Designing a minibinder against the endoribonuclease YbeY

A tyrosine on a helix stands out at this site on YbeY from Alkaliphilus oremlandii, with a sheet and a long, acidic loop nearby. The structures here are all computed, so every effect on binding is a prediction and none is a measurement.

The target sequence is: MELLIDNRQDRYEITDALIELINKAVEACLIYEGWEIDYEVSLSFVDNQEIQALNHTYRGKDYATDVLSFPLIEENQGLDLEEKLLGDIVISVEKAAEQAKEYNHSFEREMGFLVVHSMFHLMGYDHDHDEATADMRKREEAVLTAINLLR

The starting binder, 67 residues long, is: MKVKVEKSNDPISSFFFHLRILVRPAIRELKKFIRKNPGASLEEILKVIEELLKEIYEKLEEYVKQQ

The two are predicted to dock like this:
Amino acid sequence: MELLIDNRQDRYEITDALIELINKAVEACLIYEGWEIDYEVSLSFVDNQEIQALNHTYRGKDYATDVLSFPLIEENQGLDLEEKLLGDIVISVEKAAEQAKEYNHSFEREMGFLVVHSMFHLMGYDHDHDEATADMRKREEAVLTAINLLR
Amino acid sequence: MKVKVEKSNDPISSFFFHLRILVRPAIRELKKFIRKNPGASLEEILKVIEELLKEIYEKLEEYVKQQ
């Protein structure tokens, strides 16, 4: 498994410990779903200004969100058989820090959650109705428990 | 397991970041069209590509204007 990190902000330090936690989270998502672990994931850390610009461009919304996911894999139908890049995850570190404080979590715990949440989106899960939302939250909790996020 | 970390925040890097983010969903939409339309002609596929490229250009043009 390869994690491609593009750190595009200087508001928060991206520590080696955080990167290791994110690697564990990505691998745990793949293992939980029975996927091979030879995939690649692109992860970009941005500030609120940059994620707001992306959110405007892609969704027509003028606010900073915590994370955006851009899957590259579409159904396993011939064209995706050799594709190892799952897609892009873009996280606002400012929103993550704000949410960590609001939820009384460590910054690392919040970043781990956003990564797990985004990974399931890249893997094809969605929030389009209540049963799908509950199923996705169950998967998220299982992975977070398995990697023991105590911060 | 491999981790590559780069720092990049200059205007050209930002342009390519936005381009990358625009292109990848377009590729996925093209894959989806082909999967759902296995009988589509090459001409029909080319028209889808043309519309996707137009959308990418328009969004990238708007991004550049906001800089």
């Amino acid at each position: 498994m390869e994690l491609l990190i593009d750190n595009r902000q200087d508001r928060y330090e991206i520590t080696d410990a955080l990167i290791e936690l994110i690697n564990k989270a990505v691998e745990a998502c793949l293992i939980y779903e029975g996927w091979e672990i030879d995939y690649e994931v692109s992860l970009s850390f941005v500030d609120n200004q940059e994620i707001q610009a992306l959110n405007h461009t892609y969704r027509g919304k003028d606010y900073a969100t915590d994370v955006l996911s851009f899957p590259l894999i579409e159904e396993n139908q011939g064209l995706d058989l050799e594709e190892k890049l799952l897609g892009d995850i873009v996280i606002s570190v400012e929103k993550a820090a704000e949410q960590a404080k609001e939820y009384n979590h460590s910054f690392e715990r919040e970043m781990g959650f956003l990564v797990v949440h985004s990974m399931f989106h890249l893997m094809g899960y969605d929030h389009d109705h209540d049963e799908a939302t509950a199923d996705m939250r169950k998967r998220e909790e299982a992975v977070l428990t398995a990697i023991n996020l105590l911060r | 397991m491999k981790v590559k970390v780069e720092k990049s925040n200059d205007p050209i890097s930002s342009f390519f970041f936005h381009l990358r983010i625009l292109v990848r969903p377009a590729i996925r939409e093209l894959k989806k069209f082909i999967r759902k339309n296995p009988g589509a002609s090459l001409e029909e596929i080319l028209k889808v590509i043309e519309e996707l490229l137009k959308e990418i250009y328009e969004k990238l043009e708007e991004y550049v204007k906001q800089q």

The binder has an N-terminal loop and two helices. Its first helix lies across the target's Leu54, Tyr58 and Phe70 and extends toward the acidic loop. Each trial makes one replacement in the parent, the best design so far, and is compared with it.

1. What does K31R do in the binder's first helix, where Lys31 rests against the target's Leu79 and forms a salt bridge with Asp80? Predicted binding is essentially unchanged, and the parent stays. Arg31 touches the target's Glu83 instead, while the binder loses contacts with Leu72, Phe70 and Leu79. Both side chains bring a positive charge to the acidic loop, which may make them interchangeable.

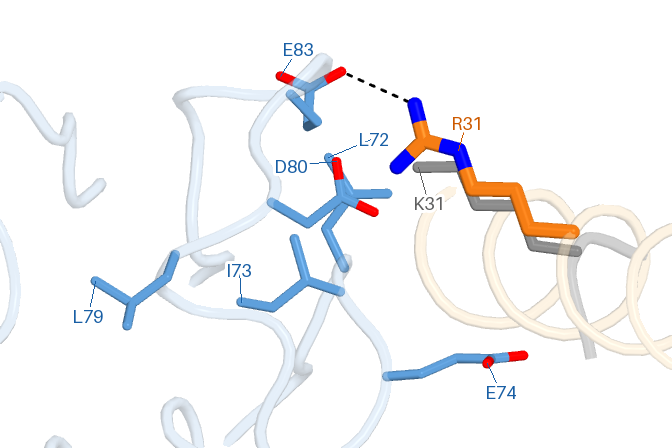
K31R near the target's Leu79, Asp80 and Glu83, with the old side chain gray, the new one orange and target residues blue. These views use one predicted model apiece and draw its polar contacts as dashes; only those that persist from model to model count as bonds in the text.

2. How does V3Y affect the binder's N-terminal loop, where Val3 touches the target's Ile19? The modelled interface improves, and this design becomes the parent. Tyr3 contacts both Ile5 and Ile19 of the target, and its backbone hydrogen-bonds to Asn7. The binder's Val5 also reaches the target's Gln9 and Asp10, though contacts with Leu79 and Thr57 disappear. The ring probably covers more of this hydrophobic patch than valine can.

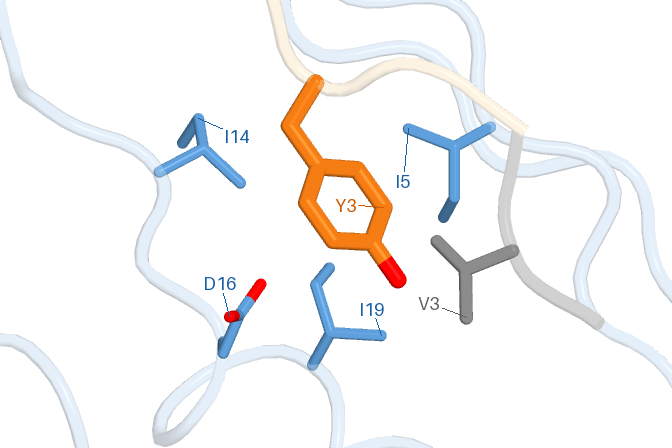
V3Y with the target's Ile5, Ile14, Asp16 and Ile19.

3. What follows from K4F in the same loop, where the parent's Lys4 only grazes the target's Asn7? The replacement leaves predicted binding about where it was and is not kept. Phe4 makes a backbone hydrogen bond with the target's Ile5, while the binder's Val5 loses Gln9 and Asp10. Backbone pairing needs no aromatic side chain, and the ring appears to find no partner.

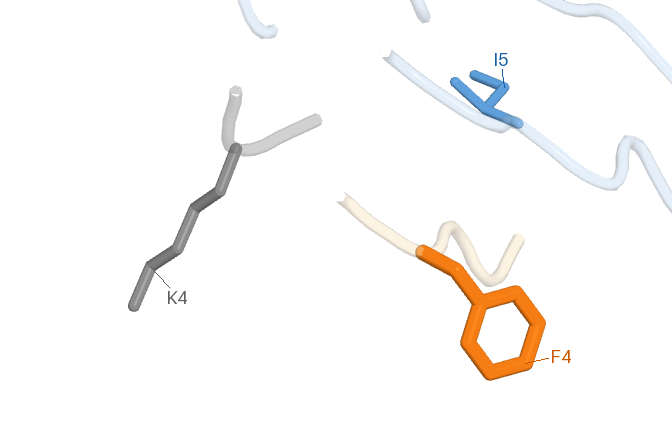
K4F beside the target's Ile5.

4. What happens with R24Y in the first helix, where Arg24 touches the target's Leu72 and forms a salt bridge with Asp88? The replacement is predicted to impair binding, so Arg24 stays. Tyr24 lies against the target's Leu72, Leu85, Gly87 and Asp88, but the salt bridge is gone, the binder shifts and its N-terminal loop changes partners. Extra surface contact seems a poor substitute for a positive charge facing Asp88.

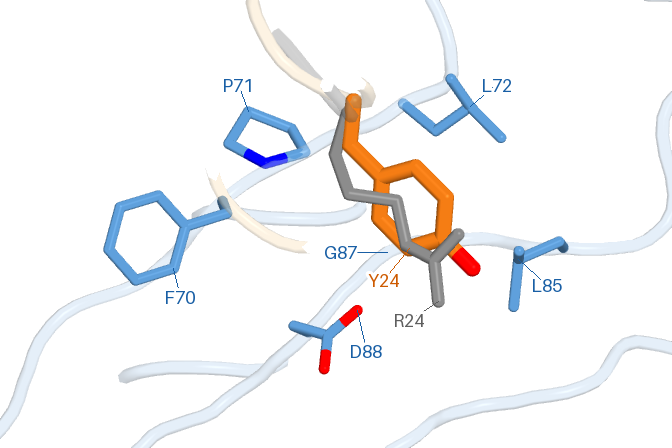
R24Y among the target's Leu72, Leu85, Gly87 and Asp88.

5. How does R35N fare farther along that helix, where Arg35 forms salt bridges with the target's Glu74 and Glu75? Predicted binding holds about level, and the parent is retained. Asn35 only brushes those glutamates and Leu79, while the binder's Ile34 regains Leu79 and its Lys59 regains Thr57. These peripheral salt bridges may be worth little because water competes for exposed charges.

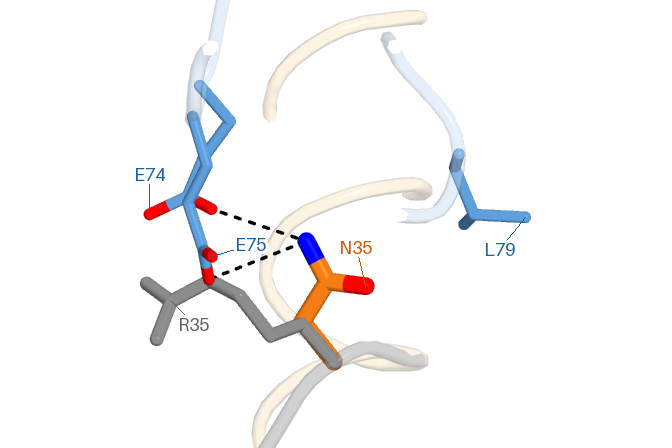
R35N near the target's Glu74, Glu75 and Leu79.

6. What comes of E62D in the binder's second helix, where Glu62 hydrogen-bonds to the target's His56? The modelled interface is about as good as before, and Glu62 stays. The shorter Asp62 has no lasting contact with the target, but the binder's Gln66 bonds to His56 and its Lys59 touches Thr57. Those neighbors may make up for the lost bond.

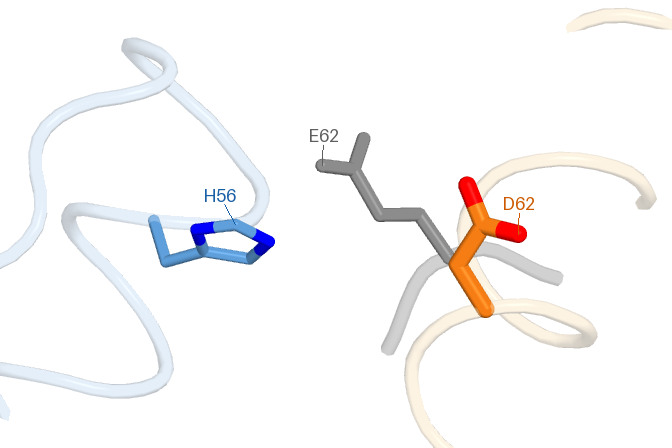
E62D near the target's His56.

7. And what of E62T, which puts a small, neutral side chain in place of the same His56-bonded glutamate? Again predicted binding is essentially unchanged, and the parent stands. Thr62 hardly reaches the target's His56, and the binder's Gln66 once more supplies the hydrogen bond. Together the two variants suggest that neither length nor charge matters much here.

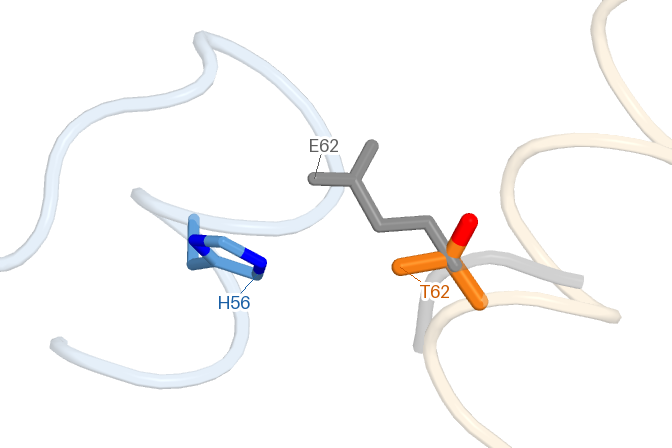
E62T near the target's His56.

8. What does E6W do in the N-terminal loop, where the binder's Glu6 sits near the like charge of the target's Asp6 and pairs its backbone with Asn7? The replacement is predicted to have little effect on binding and is set aside. Trp6 contacts the target's Leu4, Ile5 and Asp6, hydrogen-bonds to Asp6 and pairs its backbone with Ile5 and Asn7. However, the binder shifts, its Tyr3 loses Ile5 and its Val5 loses Gln9 and Asp10. The gains and losses plausibly cancel.

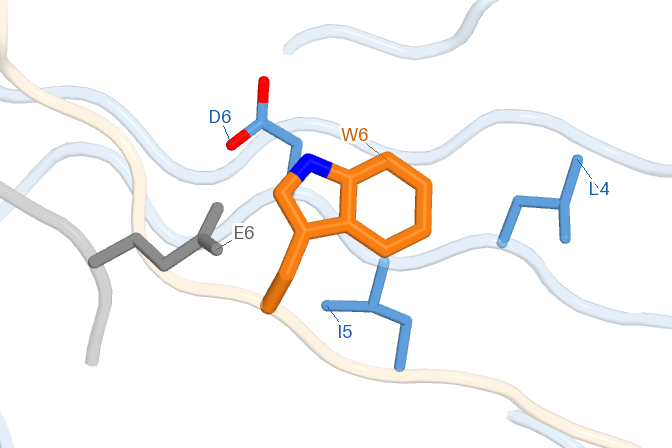
E6W with the target's Leu4, Ile5 and Asp6.

9. What is the effect of K31E, given that the parent's Lys31 touches the target's Glu74 and forms a salt bridge with Asp80? The modelled interface deteriorates, and lysine is retained. Glu31 touches the target's Leu81 instead, and the binder's Arg28 loses its hold on Ile73 and Glu74. The acidic loop probably repels the new negative charge, which fits its tolerance of arginine here.

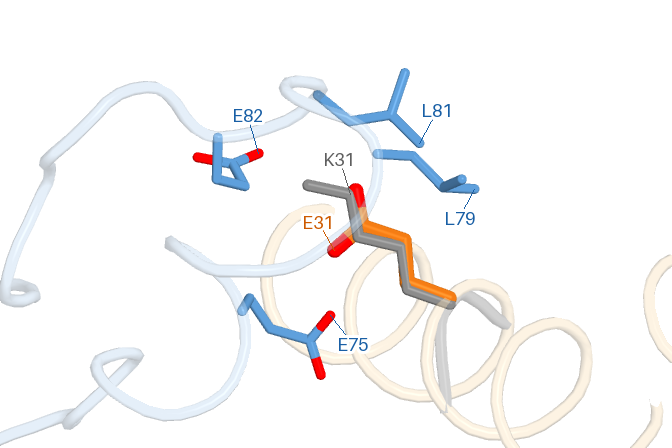
K31E near the target's Glu75, Leu79, Leu81 and Glu82.

10. How does P25R play out within the first helix, where Pro25 lies against the target's Tyr58 and Phe70? Predicted binding stays much the same, as does the choice of parent. Arg25 keeps Tyr58 but not Phe70, and small gains elsewhere accompany losses in the N-terminal loop. Arginine usually suits a helix better than proline, but its long, charged side chain may fit this aromatic surface less well.

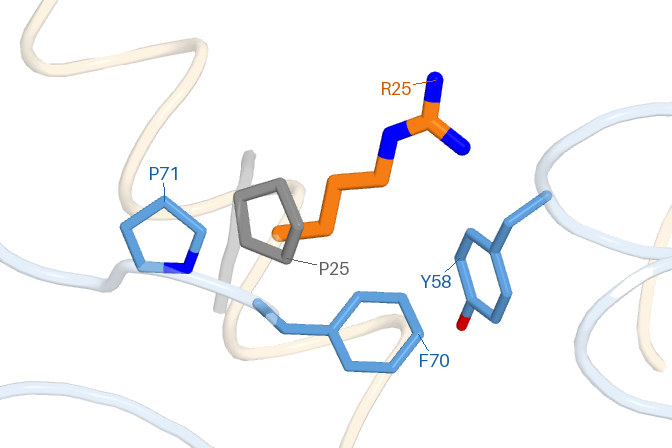
P25R with the target's Tyr58, Phe70 and Pro71.

11. What about E6D, which shortens the binder's Glu6 where it lies near the target's Asp6 and pairs with the backbone of Asn7? The modelled interface is neither clearly better nor worse, so the parent remains. The new aspartate still faces a like charge, and the backbone bond is lost. Since tryptophan also makes little difference, this position seems to have little influence overall.

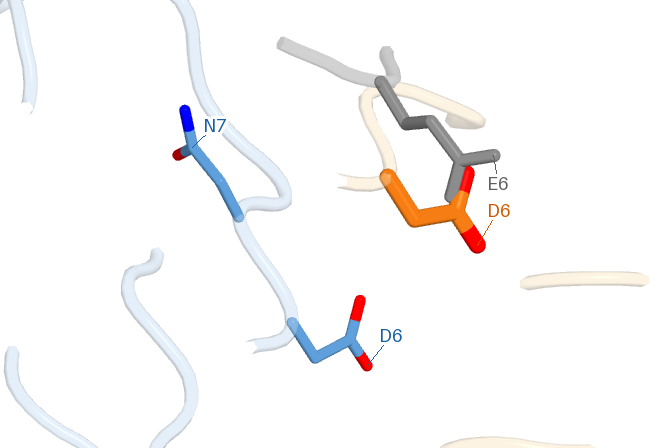
E6D beside the target's Asp6 and Asn7.

12. What changes with H18Q in the first helix, where His18 rests on the target's Leu54? Binding is predicted to be about the same, and histidine stays. Gln18 gives up Leu54 and hydrogen-bonds to the target's Thr57, while the binder's Gln66 bonds to His56. This looks like an even exchange of packing for polar contact.

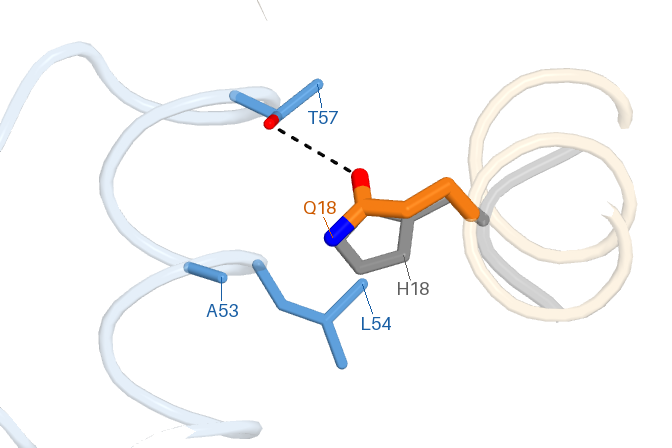
H18Q with the target's Ala53, Leu54 and Thr57.

13. How does R28L turn out, where the binder's Arg28 runs along the target's Pro71, Leu72, Ile73 and Glu74 and hydrogen-bonds to the Ile73 backbone? Predicted binding is essentially unchanged, and the replacement is not carried forward. Leu28 keeps Pro71 and Ile73 but loses the rest, including the hydrogen bond. Nonpolar contact may be much of what arginine provides here.

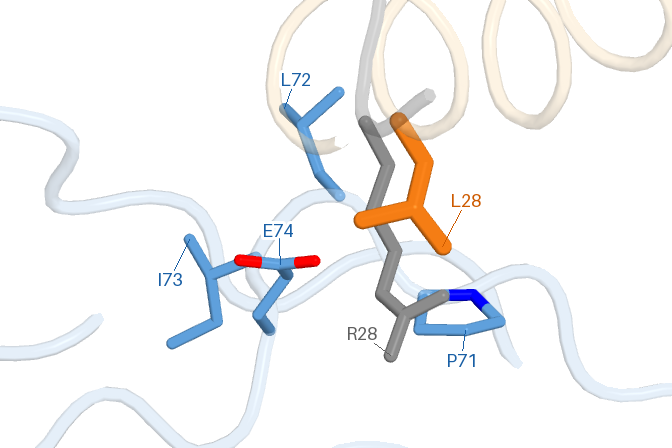
R28L along the target's Pro71, Leu72, Ile73 and Glu74.

14. What results from L22A in the first helix, where Leu22 touches the target's Thr57? The replacement is predicted to improve binding and joins V3Y in the new parent. The backbone of Ala22 hydrogen-bonds to the target's Tyr58. The binder's Arg24 gains Phe70, its Ile34 gains Leu79 and its Lys59 gains Thr57, although the N-terminal loop loses some contacts. A smaller side chain may let the helix settle better, but the starting design makes the same backbone bond with leucine, so the contacts do not fully explain the gain.

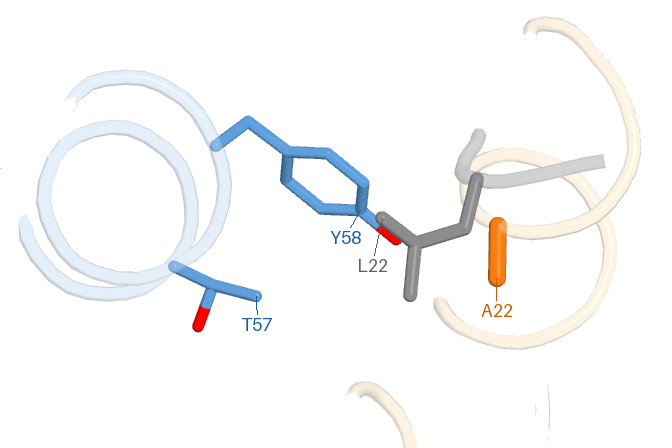
L22A beside the target's Thr57 and Tyr58.

15. What does K31A do to this parent, whose Lys31 hydrogen-bonds to the target's Leu72 backbone and forms salt bridges with Asp80 and Glu83? Predicted binding is reduced, and Lys31 stays. Ala31 only skims the target's Glu74, while the binder's Arg28 loses contact with Glu74 and its Arg35 loses the salt bridge to Glu75. Taken with the arginine and glutamate variants, this points to a need for a long, positive side chain.

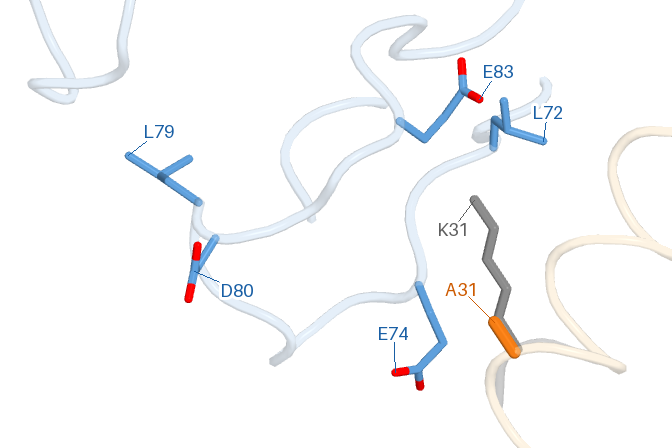
K31A near the target's Leu72, Glu74, Asp80 and Glu83.

16. And how does P25V fare, where Pro25 in this parent only grazes the target's Tyr58? Predicted binding is improved, and the replacement is kept. Val25 rests against both Tyr58 and Phe70. The binder's Tyr3 regains Ile5, and its Arg24 trades Phe70 for Leu85. A compact hydrophobic side chain probably suits the aromatic pair. Removing proline may help too, but arginine does that in the earlier parent without a gain.

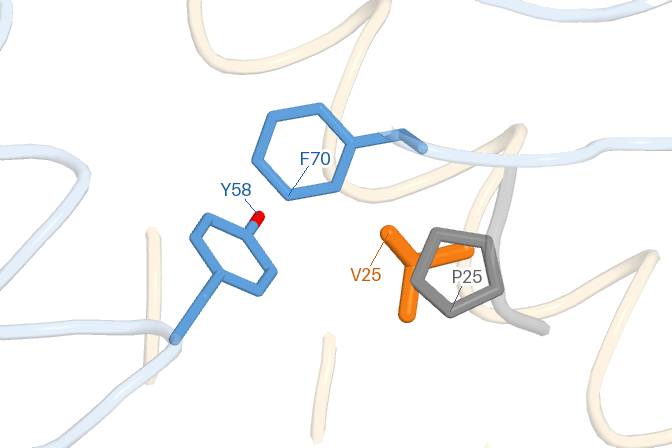
P25V with the target's Tyr58 and Phe70.

The best design overall carries V3Y, L22A and P25V. It is predicted to bind far better than the starting design, and its interface is modelled with confidence.

Its sequence is: MKYKVEKSNDPISSFFFHLRIAVRVAIRELKKFIRKNPGASLEEILKVIEELLKEIYEKLEEYVKQQ

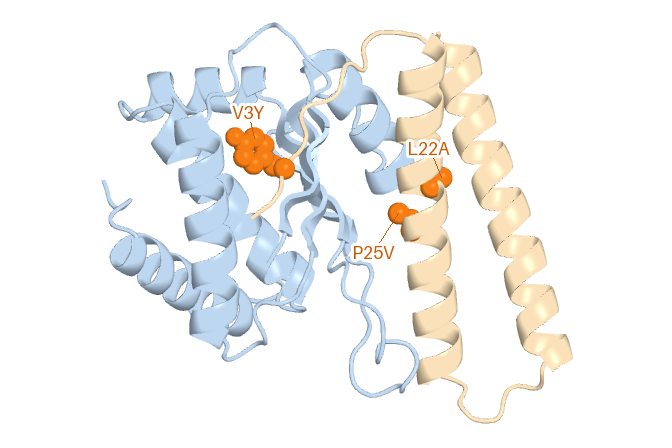
The final complex, with the target pale blue, the binder pale orange and the side chains that differ from the start as orange spheres.

What, then, does this target want from a binder? The predictions favor a first helix with a hydrophobic center and positive charges beside it. The binder's Phe17 contacts the target's Val46, Leu54 and Val90, its Ile21 meets Leu54, Tyr58 and Phe70, and its Arg20 forms salt bridges with Asp6 and Asp88. No trial alters these residues, so their importance is inferred from contacts alone.

Around them, the predictions favor a small side chain at binder position 22, a compact hydrophobic one at 25 against Tyr58 and Phe70, and tyrosine at 3 against Ile5 and Ile19. They also favor arginine at 24 facing Asp88, and lysine or arginine at 31 facing the acidic loop. Binder positions 4, 6, 18, 28, 35 and 62 tolerate the replacements tried, without a predicted gain. The changes to avoid, by these predictions, are trading the charge at 24 for an aromatic ring and removing or reversing the charge at 31.